# Covering a Greasy Ridge Among Acids: A Nanobody Against a DUF3558 Domain-Containing Protein

Let's start with the surface. Our target is a DUF3558 domain-containing protein from Pseudonocardiaceae, and the site mixes two kinds of chemistry. Ala89, Met90, Ala92 and Met93 offer nonpolar surface, with Phe69 nearby. Around them sit acids: Asp72, Asp91, Glu110 and Glu128. A binder has to cover the greasy part while finding suitable partners for the charges.

Target sequence: MDGRLRRTAPLAALVAGVFLLSACGGGDAASEETSKRLPEGNDACELLEQGAAATALGVSDVEVTPSGFQCDFRAVDGFAGANVIRGQAMDAMATGEEVDLEGTPGTRLEGAGESSCGVGVTLDPDDEAQQFAVIANSDTSDDAKDPCTLSDDVAQAVLNGLPE

The starting binder is a nanobody, numbered sequentially along the chain shown, so the numbers may differ from standard antibody schemes.

Starting binder sequence: EVQLVESGGGLVQPGGSLRLSCAASGGTYDLRHVGWFRQAPGKEREFVAAINRELGITAYADSVKGRFTISADNSKNTAYLQMNSLKPEDTAVYYCAKMSGFRFDDWGQGTLVTVSS

Folding the sequences together gives this model.
């Protein structure tokens, strides 16, 4: 999200000097690149270890429920949890808002209500299998963690565990 | 509780078309995010298409882009998959599913599509 783009007055009522693009070759060449890859296959539970999921959710332990391209991680005590989904099944839930996962770009996903939120991560735009999503929900208490923070923390935990 | 029932499968020649339907019944109709998946013999279930009814956004697997179109009719509690230019590799059992809370948990029984000359 960039709300600062037109700070500069387009005052370039400048003299001619603007002819050449002076657009130095570095302007938009700094594309963010990741070498991380999801392991082959379709098993979502391979993407996140039980202990890393519990840490990311801020809970003491989770129950892991495998379901092929999806893997559910649920607090054993409380209601917080996250579902990790391989592939593009969640692409239609993208809101268009960008998310930054410590330098890895992500996309905000619509959750299933006020206590849920998601994030999608594309590791290789040319390989539809090289993407995953996280949908997380929080507890309903007043001090419950923000569900978008939960989804982003779980996605970060997935990224941190991936080989280069 | 919602029940999903697929229909519209059958035998069709290569290059032909079929329209699959996914009707939802029972309970509150909440198909904000509906997807179609397919499973060929001996293969894992794979994603085909999805629609977000609130945002109007669709997503398609690369293998079906330009040939398949997902849509929904809220007045009939039904989602559709229009399949054009069918190829033998599209032969599979097609399933619809909806996201129940945080994952795809509600699946239909499947409808068989066979593309063969």
């Amino acid at each position: 999200m960039d709300g600062r783009l037109r700070r500069t007055a387009p005052l370039a009522a400048l003299v001619a000097g603007v002819f050449l693009l002076s657009a130095c070759g570095g302007g938009d060449a700094a594309s963010e690149e990741t070498s991380k890859r999801l392991p082959e296959g379709n098993d979502a539970c391979e993407l996140l270890e039980q202990g890393a999921a519990a840490t990311a959710l801020g809970v003491s332990d989770v129950e892991v429920t495998p379901s092929g391209f999806q893997c559910d991680f649920r607090a054993v005590d409380g209601f917080a949890g996250a579902n990790v989904i391989r592939g593009q099944a969640m692409d239609a839930m993208a809101t268009g808002e960008e998310v930054d996962l410590e330098g890895t770009p992500g996309t905000r996903l619509e959750g299933a209500g006020e206590s849920s939120c998601g994030v999608g991560v594309t590791l290789d735009p040319d390989d539809e299998a090289q993407q995953f999503a996280v949908i997380a929900n929080s507890d309903t208490s007043d001090d419950a963690k923000d569900p978008c923070t939960l989804s982003d923390d779980v996605a970060q935990a997935v990224l941190n565990g991936l080989p280069e | 509780e919602v029940q999903l029932v697929e229909s519209g499968g059958g035998l069709v020649q290569p290059g032909g078309s079929l329209r699959l339907s996914c009707a939802a019944s029972g309970g509150t109709y909440d198909l904000r995010h509906v997807g179609w998946f397919r499973q060929a013999p001996g293969k894992e279930r794979e994603f085909v298409a999805a629609i977000n009814r609130e945002l109007g956004i669709t997503a398609y697997a690369d293998s079906v882009k330009g040939r398949f179109t997902i849509s929904a009719d809220n007045s009939k509690n039904t989602a559709y998959l229009q399949m054009n230019s069918l190829k033998p590799e599209d032969t599979a059992v097609y399933y619809c599913a909806k996201m129940s809370g945080f994952r795809f948990d509600d699946w239909g029984q499947g409808t068989l599509v066979t593309v063969s000359s």

All three of its binding loops, the CDRs, reach the target. In CDR3, binder Phe104 packs on target Phe69, Gln70 and Ala89, while binder Arg103 pairs with target Asp72. In CDR2, binder Glu54 lies uncomfortably close to target Glu110, acid beside acid.

Keep one thing in mind: both the complexes and the verdicts on binding come from computation on modelled structures, not from experiments.

## I57K

We begin in CDR2, where binder Ile57 packs on target Ala92. The substitution puts a long, charged lysine there. What would you expect beside an alanine?

Computed binding goes up, and this design becomes the running best. Lys57 still packs on Ala92, reaches Ala94 as well, and its side chain hydrogen-bonds to the backbone of Ala94. The likely reason is that lysine keeps the nonpolar contact and adds a polar one that isoleucine cannot make.

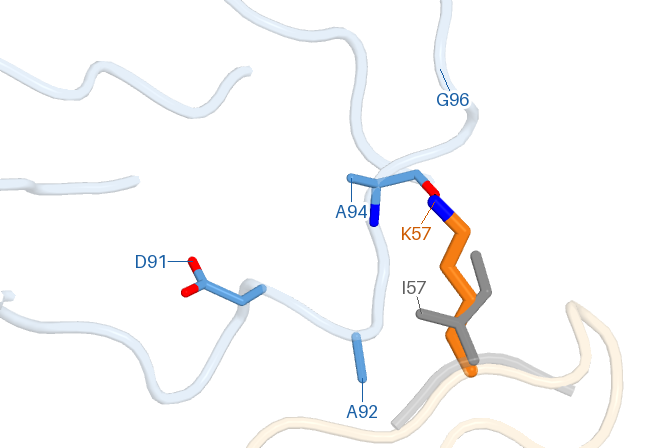
I57K, with the old side chain in gray, the new one in orange and target residues Asp91, Ala92, Ala94 and Gly96 in blue. Each close-up shows one of several predicted models, with close polar atoms joined by dashes; a bond that most other predictions lack is treated as absent in the text.

## E54S

Now the acid beside an acid. Binder Glu54, in CDR2, sits near target Glu110 with matching negative charge. Serine removes that charge.

Computed binding stays level, so the running best remains the I57K design. Ser54 does hydrogen-bond to Glu110, and the like-charge contact is gone. On paper that looks like a gain; the contacts don't explain why it isn't one.

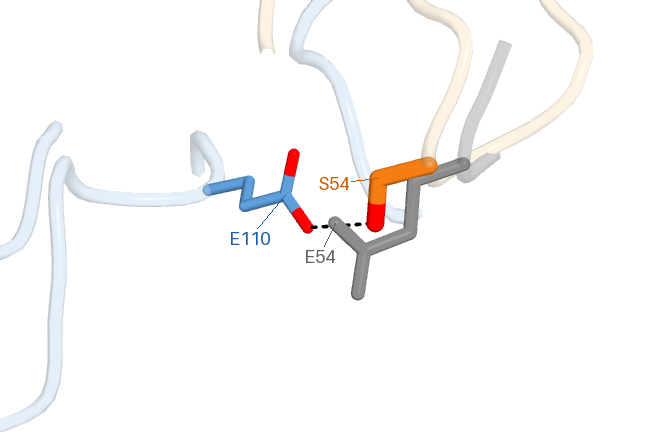
E54S beside target residue Glu110.

## I51W and F102M

This design changes two loops. Binder Ile51, in CDR2, only grazes target Ala92. Binder Phe102, in CDR3, packs on Ser116 and Asn137, and its backbone hydrogen-bonds to Asn83. They become tryptophan and methionine.

The pair is predicted to be harmless, and the running best stays put. Trp51 finds no lasting contact with the target. Met102 keeps the backbone bond and packs on Ala82, Ile135, Ala136 and Asn137. Methionine is also nonpolar, which may be why this region tolerates the exchange.

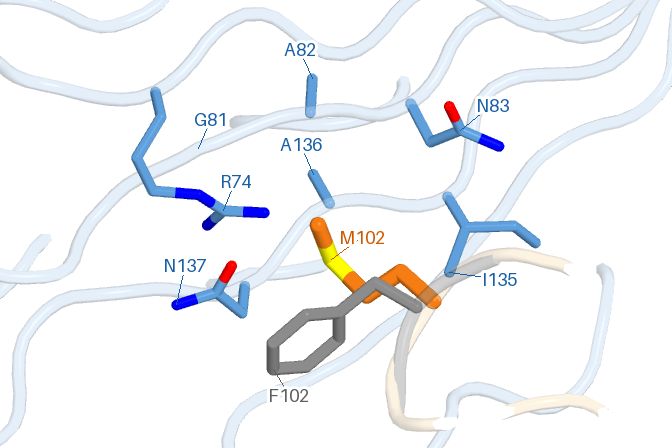
F102M near target residues Arg74, Gly81, Ala82, Asn83, Ile135, Ala136 and Asn137.

## L55F and F104Y

Binder Leu55, in CDR2, packs on target Met93 and Glu110. Binder Phe104, in CDR3, packs on Gln70, Ala89 and Met90, with a backbone hydrogen bond to Gln70. This design makes them phenylalanine and tyrosine.

Against the running best, the score is essentially unchanged, so nothing is carried forward. Phe55 keeps Glu110 but loses Met93. Tyr104 keeps the backbone bond, still packs on Ala89 and Met90, and adds a side-chain hydrogen bond to the backbone of Ala89. Tyrosine preserves the aromatic ring, a plausible reason that position 104 accepts it here.

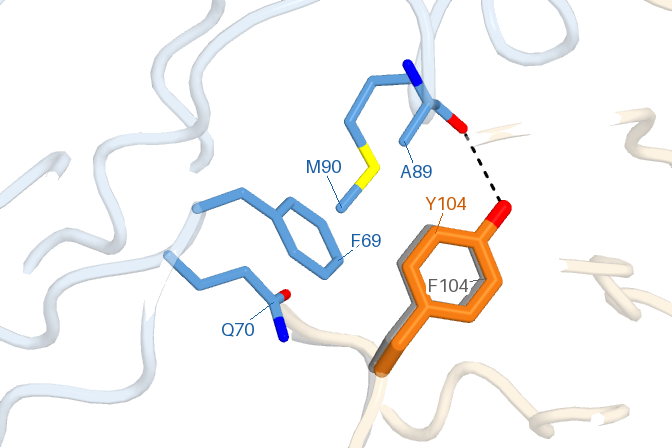
F104Y near target residues Phe69, Gln70, Ala89 and Met90.

## H33N and F102Y

Binder His33, in CDR1, packs on target Met93 and hydrogen-bonds to Glu110. It becomes asparagine. Phe102, with its contacts to Ser116, Asn137 and the Asn83 backbone bond, becomes tyrosine.

Computed binding neither rises nor falls appreciably, and the running best holds. Asn33 still packs on Met93 but drops the bond to Glu110. Tyr102 shifts its packing to Arg74 and Ile135 while keeping the backbone bond. Perhaps the new packing offsets the lost hydrogen bond, though the pair can't settle that.

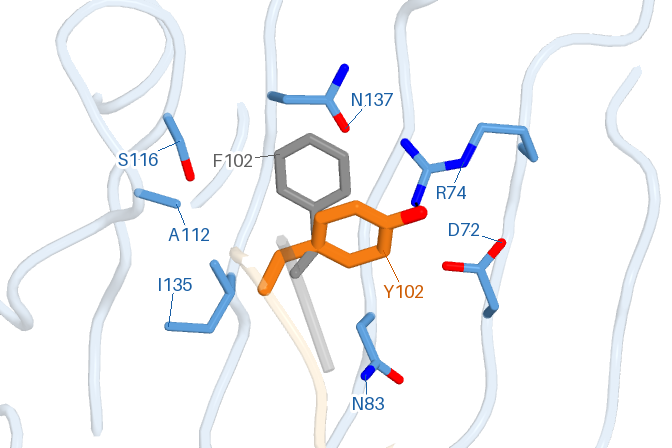
F102Y near target residues Asp72, Arg74, Asn83, Ala112, Ser116, Ile135 and Asn137.

## L55K and F104R

Two nonpolar side chains now become basic. Leu55 packs on target Met93 and Glu110; Phe104 packs on Gln70, Ala89 and Met90.

This design scores far below the running best, which stands. The model can't place either new side chain dependably, so there are no new contacts to read. One inference is that a charged arginine suits the nonpolar surface of Ala89 and Met90 poorly, but Lys55 arrives with it and the blame can't be divided.

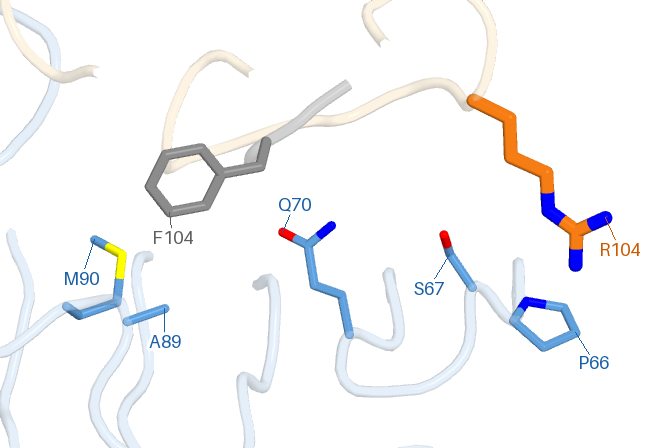
F104R laid onto the earlier design's pose, near target residues Pro66, Ser67, Gln70, Ala89 and Met90.

## R103L and F104P

Stay in CDR3. In the running best, binder Arg103 hydrogen-bonds to target Ser67 and packs on Asn83, next door to Phe104 on its Ala89 and Met90 surface. The substitutions are leucine and proline.

The pair is predicted to be strongly harmful, and we keep the running best. Again, neither new residue has a trustworthy position. Leucine cannot supply arginine's polar contacts, and proline has no aromatic ring; either loss, or both, could contribute.

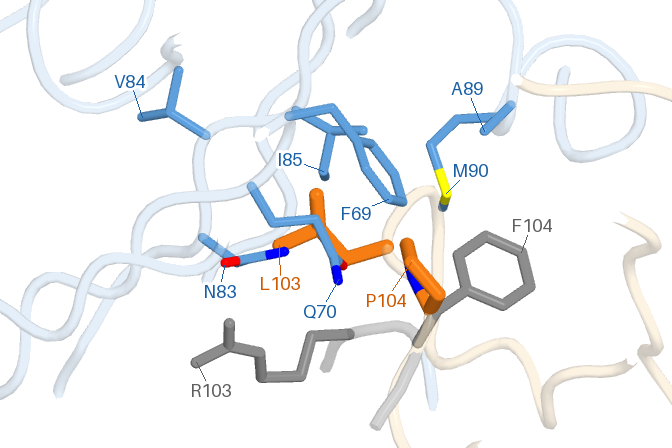
F104P and R103L laid onto the earlier design's pose, near target residues Phe69, Gln70, Asn83, Val84, Ile85, Ala89 and Met90.

## L55I

Here is a single, gentle change. Binder Leu55 packs on target Met93 and Glu110, and isoleucine is its close cousin: same size, different branching.

It is predicted to be harmless, with no real movement either way, so the running best is unchanged. Ile55 keeps Met93 and lets go of Glu110. Similar size and greasiness probably account for the tie.

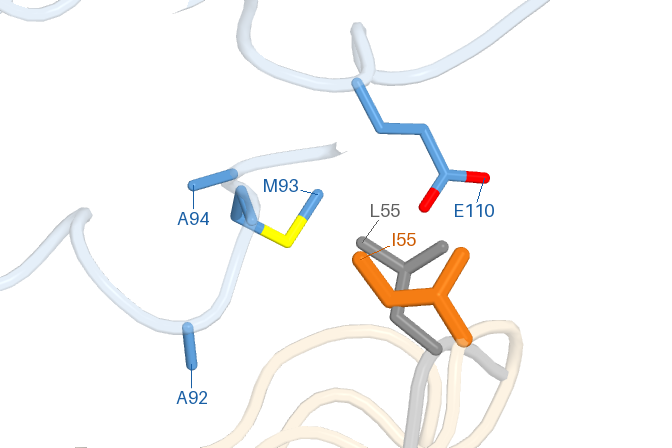
L55I near target residues Ala92, Met93, Ala94 and Glu110.

## A59W and F104S

Binder Ala59, in CDR2, is a small residue packed on target Asp91 and Ala92. This design makes it tryptophan, while Phe104, on Gln70, Ala89 and Met90, becomes serine.

Computed binding goes down sharply, and the running best survives. The modelled interface is too uncertain to give contacts for either replacement. Tryptophan may be too bulky where alanine fitted, and serine is too small to replace phenylalanine's packing; the pair doesn't tell us which matters more.

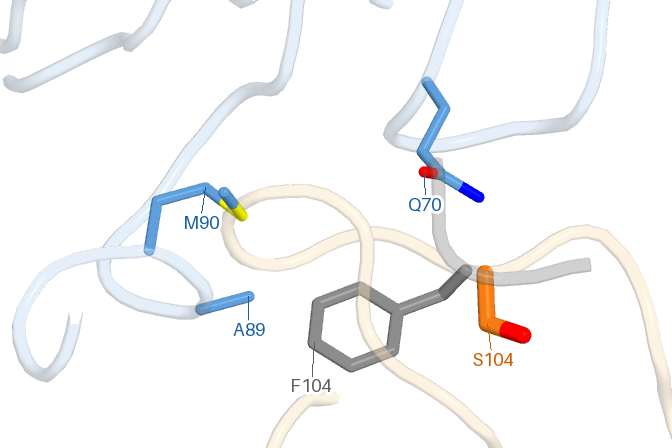
F104S laid onto the earlier design's pose, near target residues Gln70, Ala89 and Met90.

## M99F and F104H

Binder Met99, in CDR3, packs on target Met90 and Met93. It becomes phenylalanine, and Phe104 becomes histidine, which is aromatic but smaller and more polar.

The result lands far below the running best, so neither substitution is kept. No reliable pose emerges for the new side chains. Histidine's polarity may suit the surface at Ala89 and Met90 less well, yet Phe99 could equally be involved.

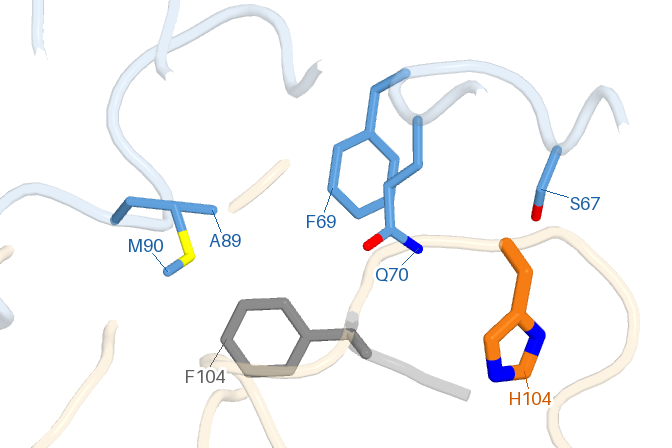
F104H laid onto the earlier design's pose, near target residues Ser67, Phe69, Gln70, Ala89 and Met90.

## L55A and F102Y

Tyrosine returns at 102, replacing the phenylalanine that touches Ser116 and Asn137. Its partner this time is Leu55, on target Met93 and Glu110, trimmed to alanine.

Computed binding falls a long way, and the running best stays. Ala55 merely brushes Thr95. Tyr102 packs on Arg74 and Ile135 and keeps its backbone bond to Asn83, just as before. Binder Asn52 also loses its hydrogen bond to Glu110. Since Tyr102 was harmless in other company, suspicion falls on alanine's lost packing, though the pair doesn't prove it.

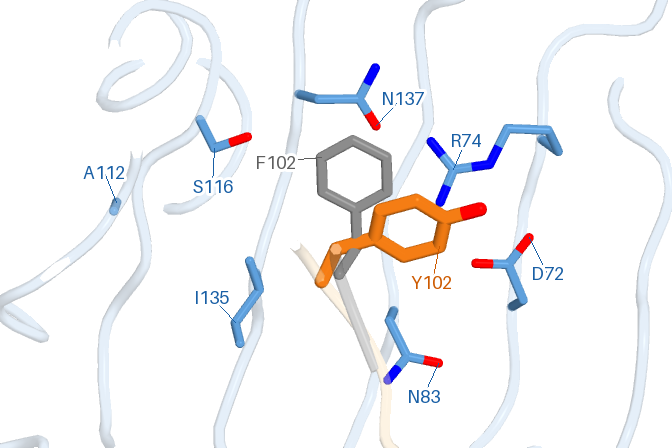
F102Y near target residues Asp72, Arg74, Asn83, Ala112, Ser116, Ile135 and Asn137.

## H33L and F104W

Binder His33 packs on target Met93 and bonds to Glu110; leucine gives up that polar option. Phe104, on Gln70, Ala89 and Met90, becomes the larger tryptophan.

This design scores above the running best and replaces it. Leu33 packs on both Met90 and Met93. Trp104 packs on Phe69, Ala89 and Met90 and retains the backbone bond to Gln70. Nearby, binder Arg32 now forms a salt bridge with Glu110, while Asn52 loses its bond there. More nonpolar coverage is the likely theme, with credit shared between the two.

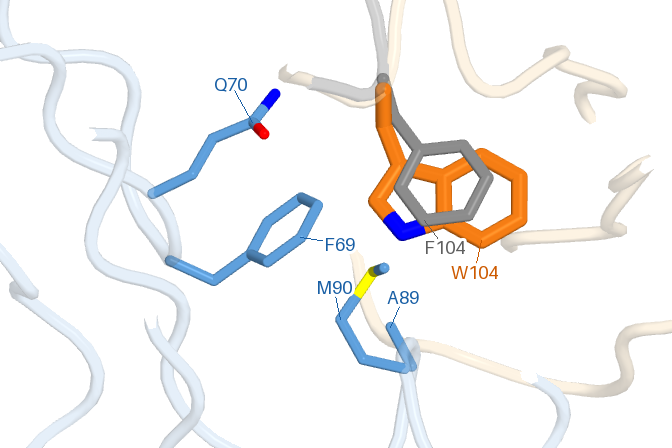
F104W near target residues Phe69, Gln70, Ala89 and Met90.

## R32Y and L33P

Both changes fall in CDR1. Binder Arg32 has its salt bridge to target Glu110 and a hydrogen bond to the backbone of Gly111. Leu33 covers Met90 and Met93. They become tyrosine and proline.

Surprisingly, perhaps, computed binding barely moves, and the running best is retained. Tyr32 packs on Ala112, and Pro33 holds only Met93. Trp104 gains a side-chain hydrogen bond to the backbone of Ala89, which may help make up for the lost salt bridge.

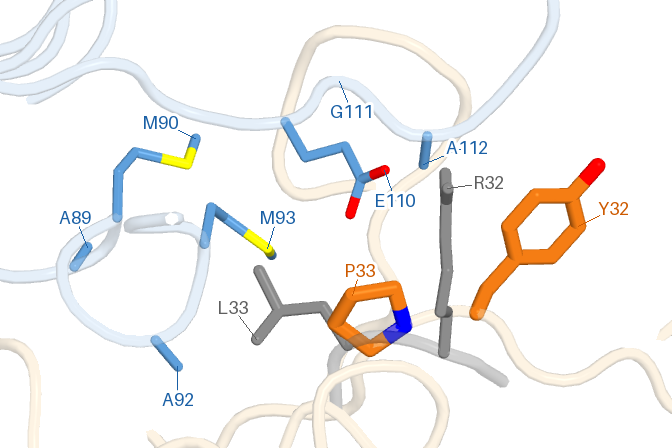
R32Y and L33P near target residues Ala89, Met90, Ala92, Met93, Glu110, Gly111 and Ala112.

## N52L and E54K

Back in CDR2, binder Asn52 packs on target Ala92 and hydrogen-bonds to its backbone. It becomes leucine. Glu54, still near Glu110, becomes lysine, reversing its charge.

The pair is predicted to be harmful, and the running best stands. Leu52 packs on Met93 but cannot make asparagine's side-chain hydrogen bond. Lys54 finds no stable partner despite the acid nearby. Arg32's salt bridge and Lys57's bond to Ala94 also disappear. Lost polar contacts are a reasonable explanation, without saying which substitution starts the trouble.

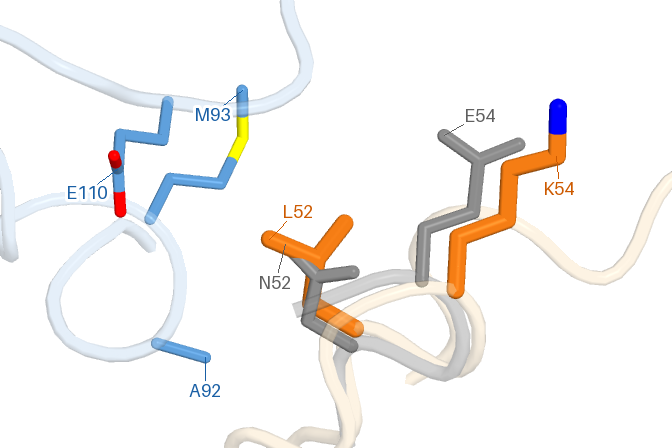
N52L and E54K near target residues Ala92, Met93 and Glu110.

## L33R and T58F

Binder Leu33, on target Met90 and Met93, becomes arginine. Thr58, in CDR2, just skims Ala92 and becomes phenylalanine.

It's a tie within the doubt of the prediction, so the running best keeps its place. Arg33 packs on Met93 and Ala112 and forms a salt bridge with Glu110, but Arg32 loses its own. One salt bridge replacing another may explain the balance. Phe58 touches Ala92 as lightly as threonine did.

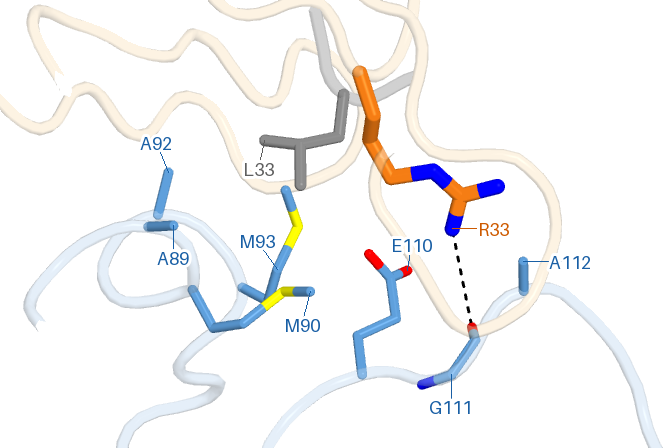
L33R near target residues Ala89, Met90, Ala92, Met93, Glu110, Gly111 and Ala112.

## R32Y and G101N

Tyrosine comes back at 32, again replacing the arginine paired with target Glu110, but Leu33 now stays. The partner is Gly101, in CDR3, which has only slight contact with Ala112 and becomes asparagine.

Computed binding goes up, and this becomes the running best. Tyr32 packs on Met93; Asn101 lightly touches Arg74. Binder Arg103 gains a salt bridge with Asp72, though Phe102 loses its backbone bond to Asn83. Aromatic packing on Met93 and the new charge pairing may both contribute, but the pair leaves their shares open.

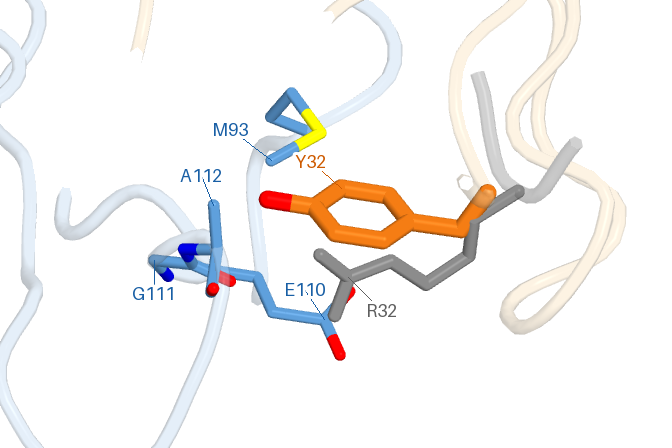
R32Y near target residues Met93, Glu110, Gly111 and Ala112.

## The Design We End With

That design is the overall best, carrying I57K, H33L, F104W, R32Y and G101N. Its predicted binding is far better than the start's, and the modelled interface is confident.

Final binder sequence: EVQLVESGGGLVQPGGSLRLSCAASGGTYDLYLVGWFRQAPGKEREFVAAINRELGKTAYADSVKGRFTISADNSKNTAYLQMNSLKPEDTAVYYCAKMSNFRWDDWGQGTLVTVSS

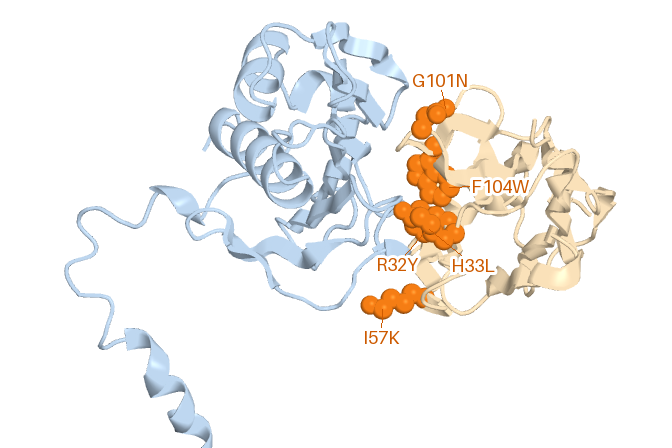
The whole final complex, with the target in pale blue, the binder in pale orange and the side chains that differ from the start as orange spheres.

## What This Target Wants from a Binder

The predictions favor a large aromatic side chain at binder position 104, facing target Phe69, Ala89 and Met90. Tryptophan appears in a winning pair and tyrosine in a harmless one. Arginine, proline, serine and histidine all appear in pairs that fall far behind, so small or strongly polar replacements look risky, even though every test there had a partner.

Position 57 gives the cleanest lesson: lysine, tested alone, improves on isoleucine by combining contact with Ala92 and a hydrogen bond to Ala94.

Near Met90 and Met93, the predictions favor nonpolar cover from Leu33 and Met99, with Tyr32 beside them. Position 33 is fairly forgiving, however, and a salt bridge to Glu110 seems dispensable. At 55, keep a sizeable nonpolar side chain: isoleucine is harmless alone and phenylalanine in a pair, whereas alanine and lysine appear in strongly harmful pairs.

Position 102 tolerates methionine or tyrosine in some pairings. Asn52, Ala59 and Arg103 are best kept for now, since changing each coincided with a loss, though never alone. At 54, removing the negative charge is harmless but brings no gain, and lysine comes with a harmful pair. Above all, avoid judging a substitution by charge alone: here, the predictions reward side chains that also fit the surface they face.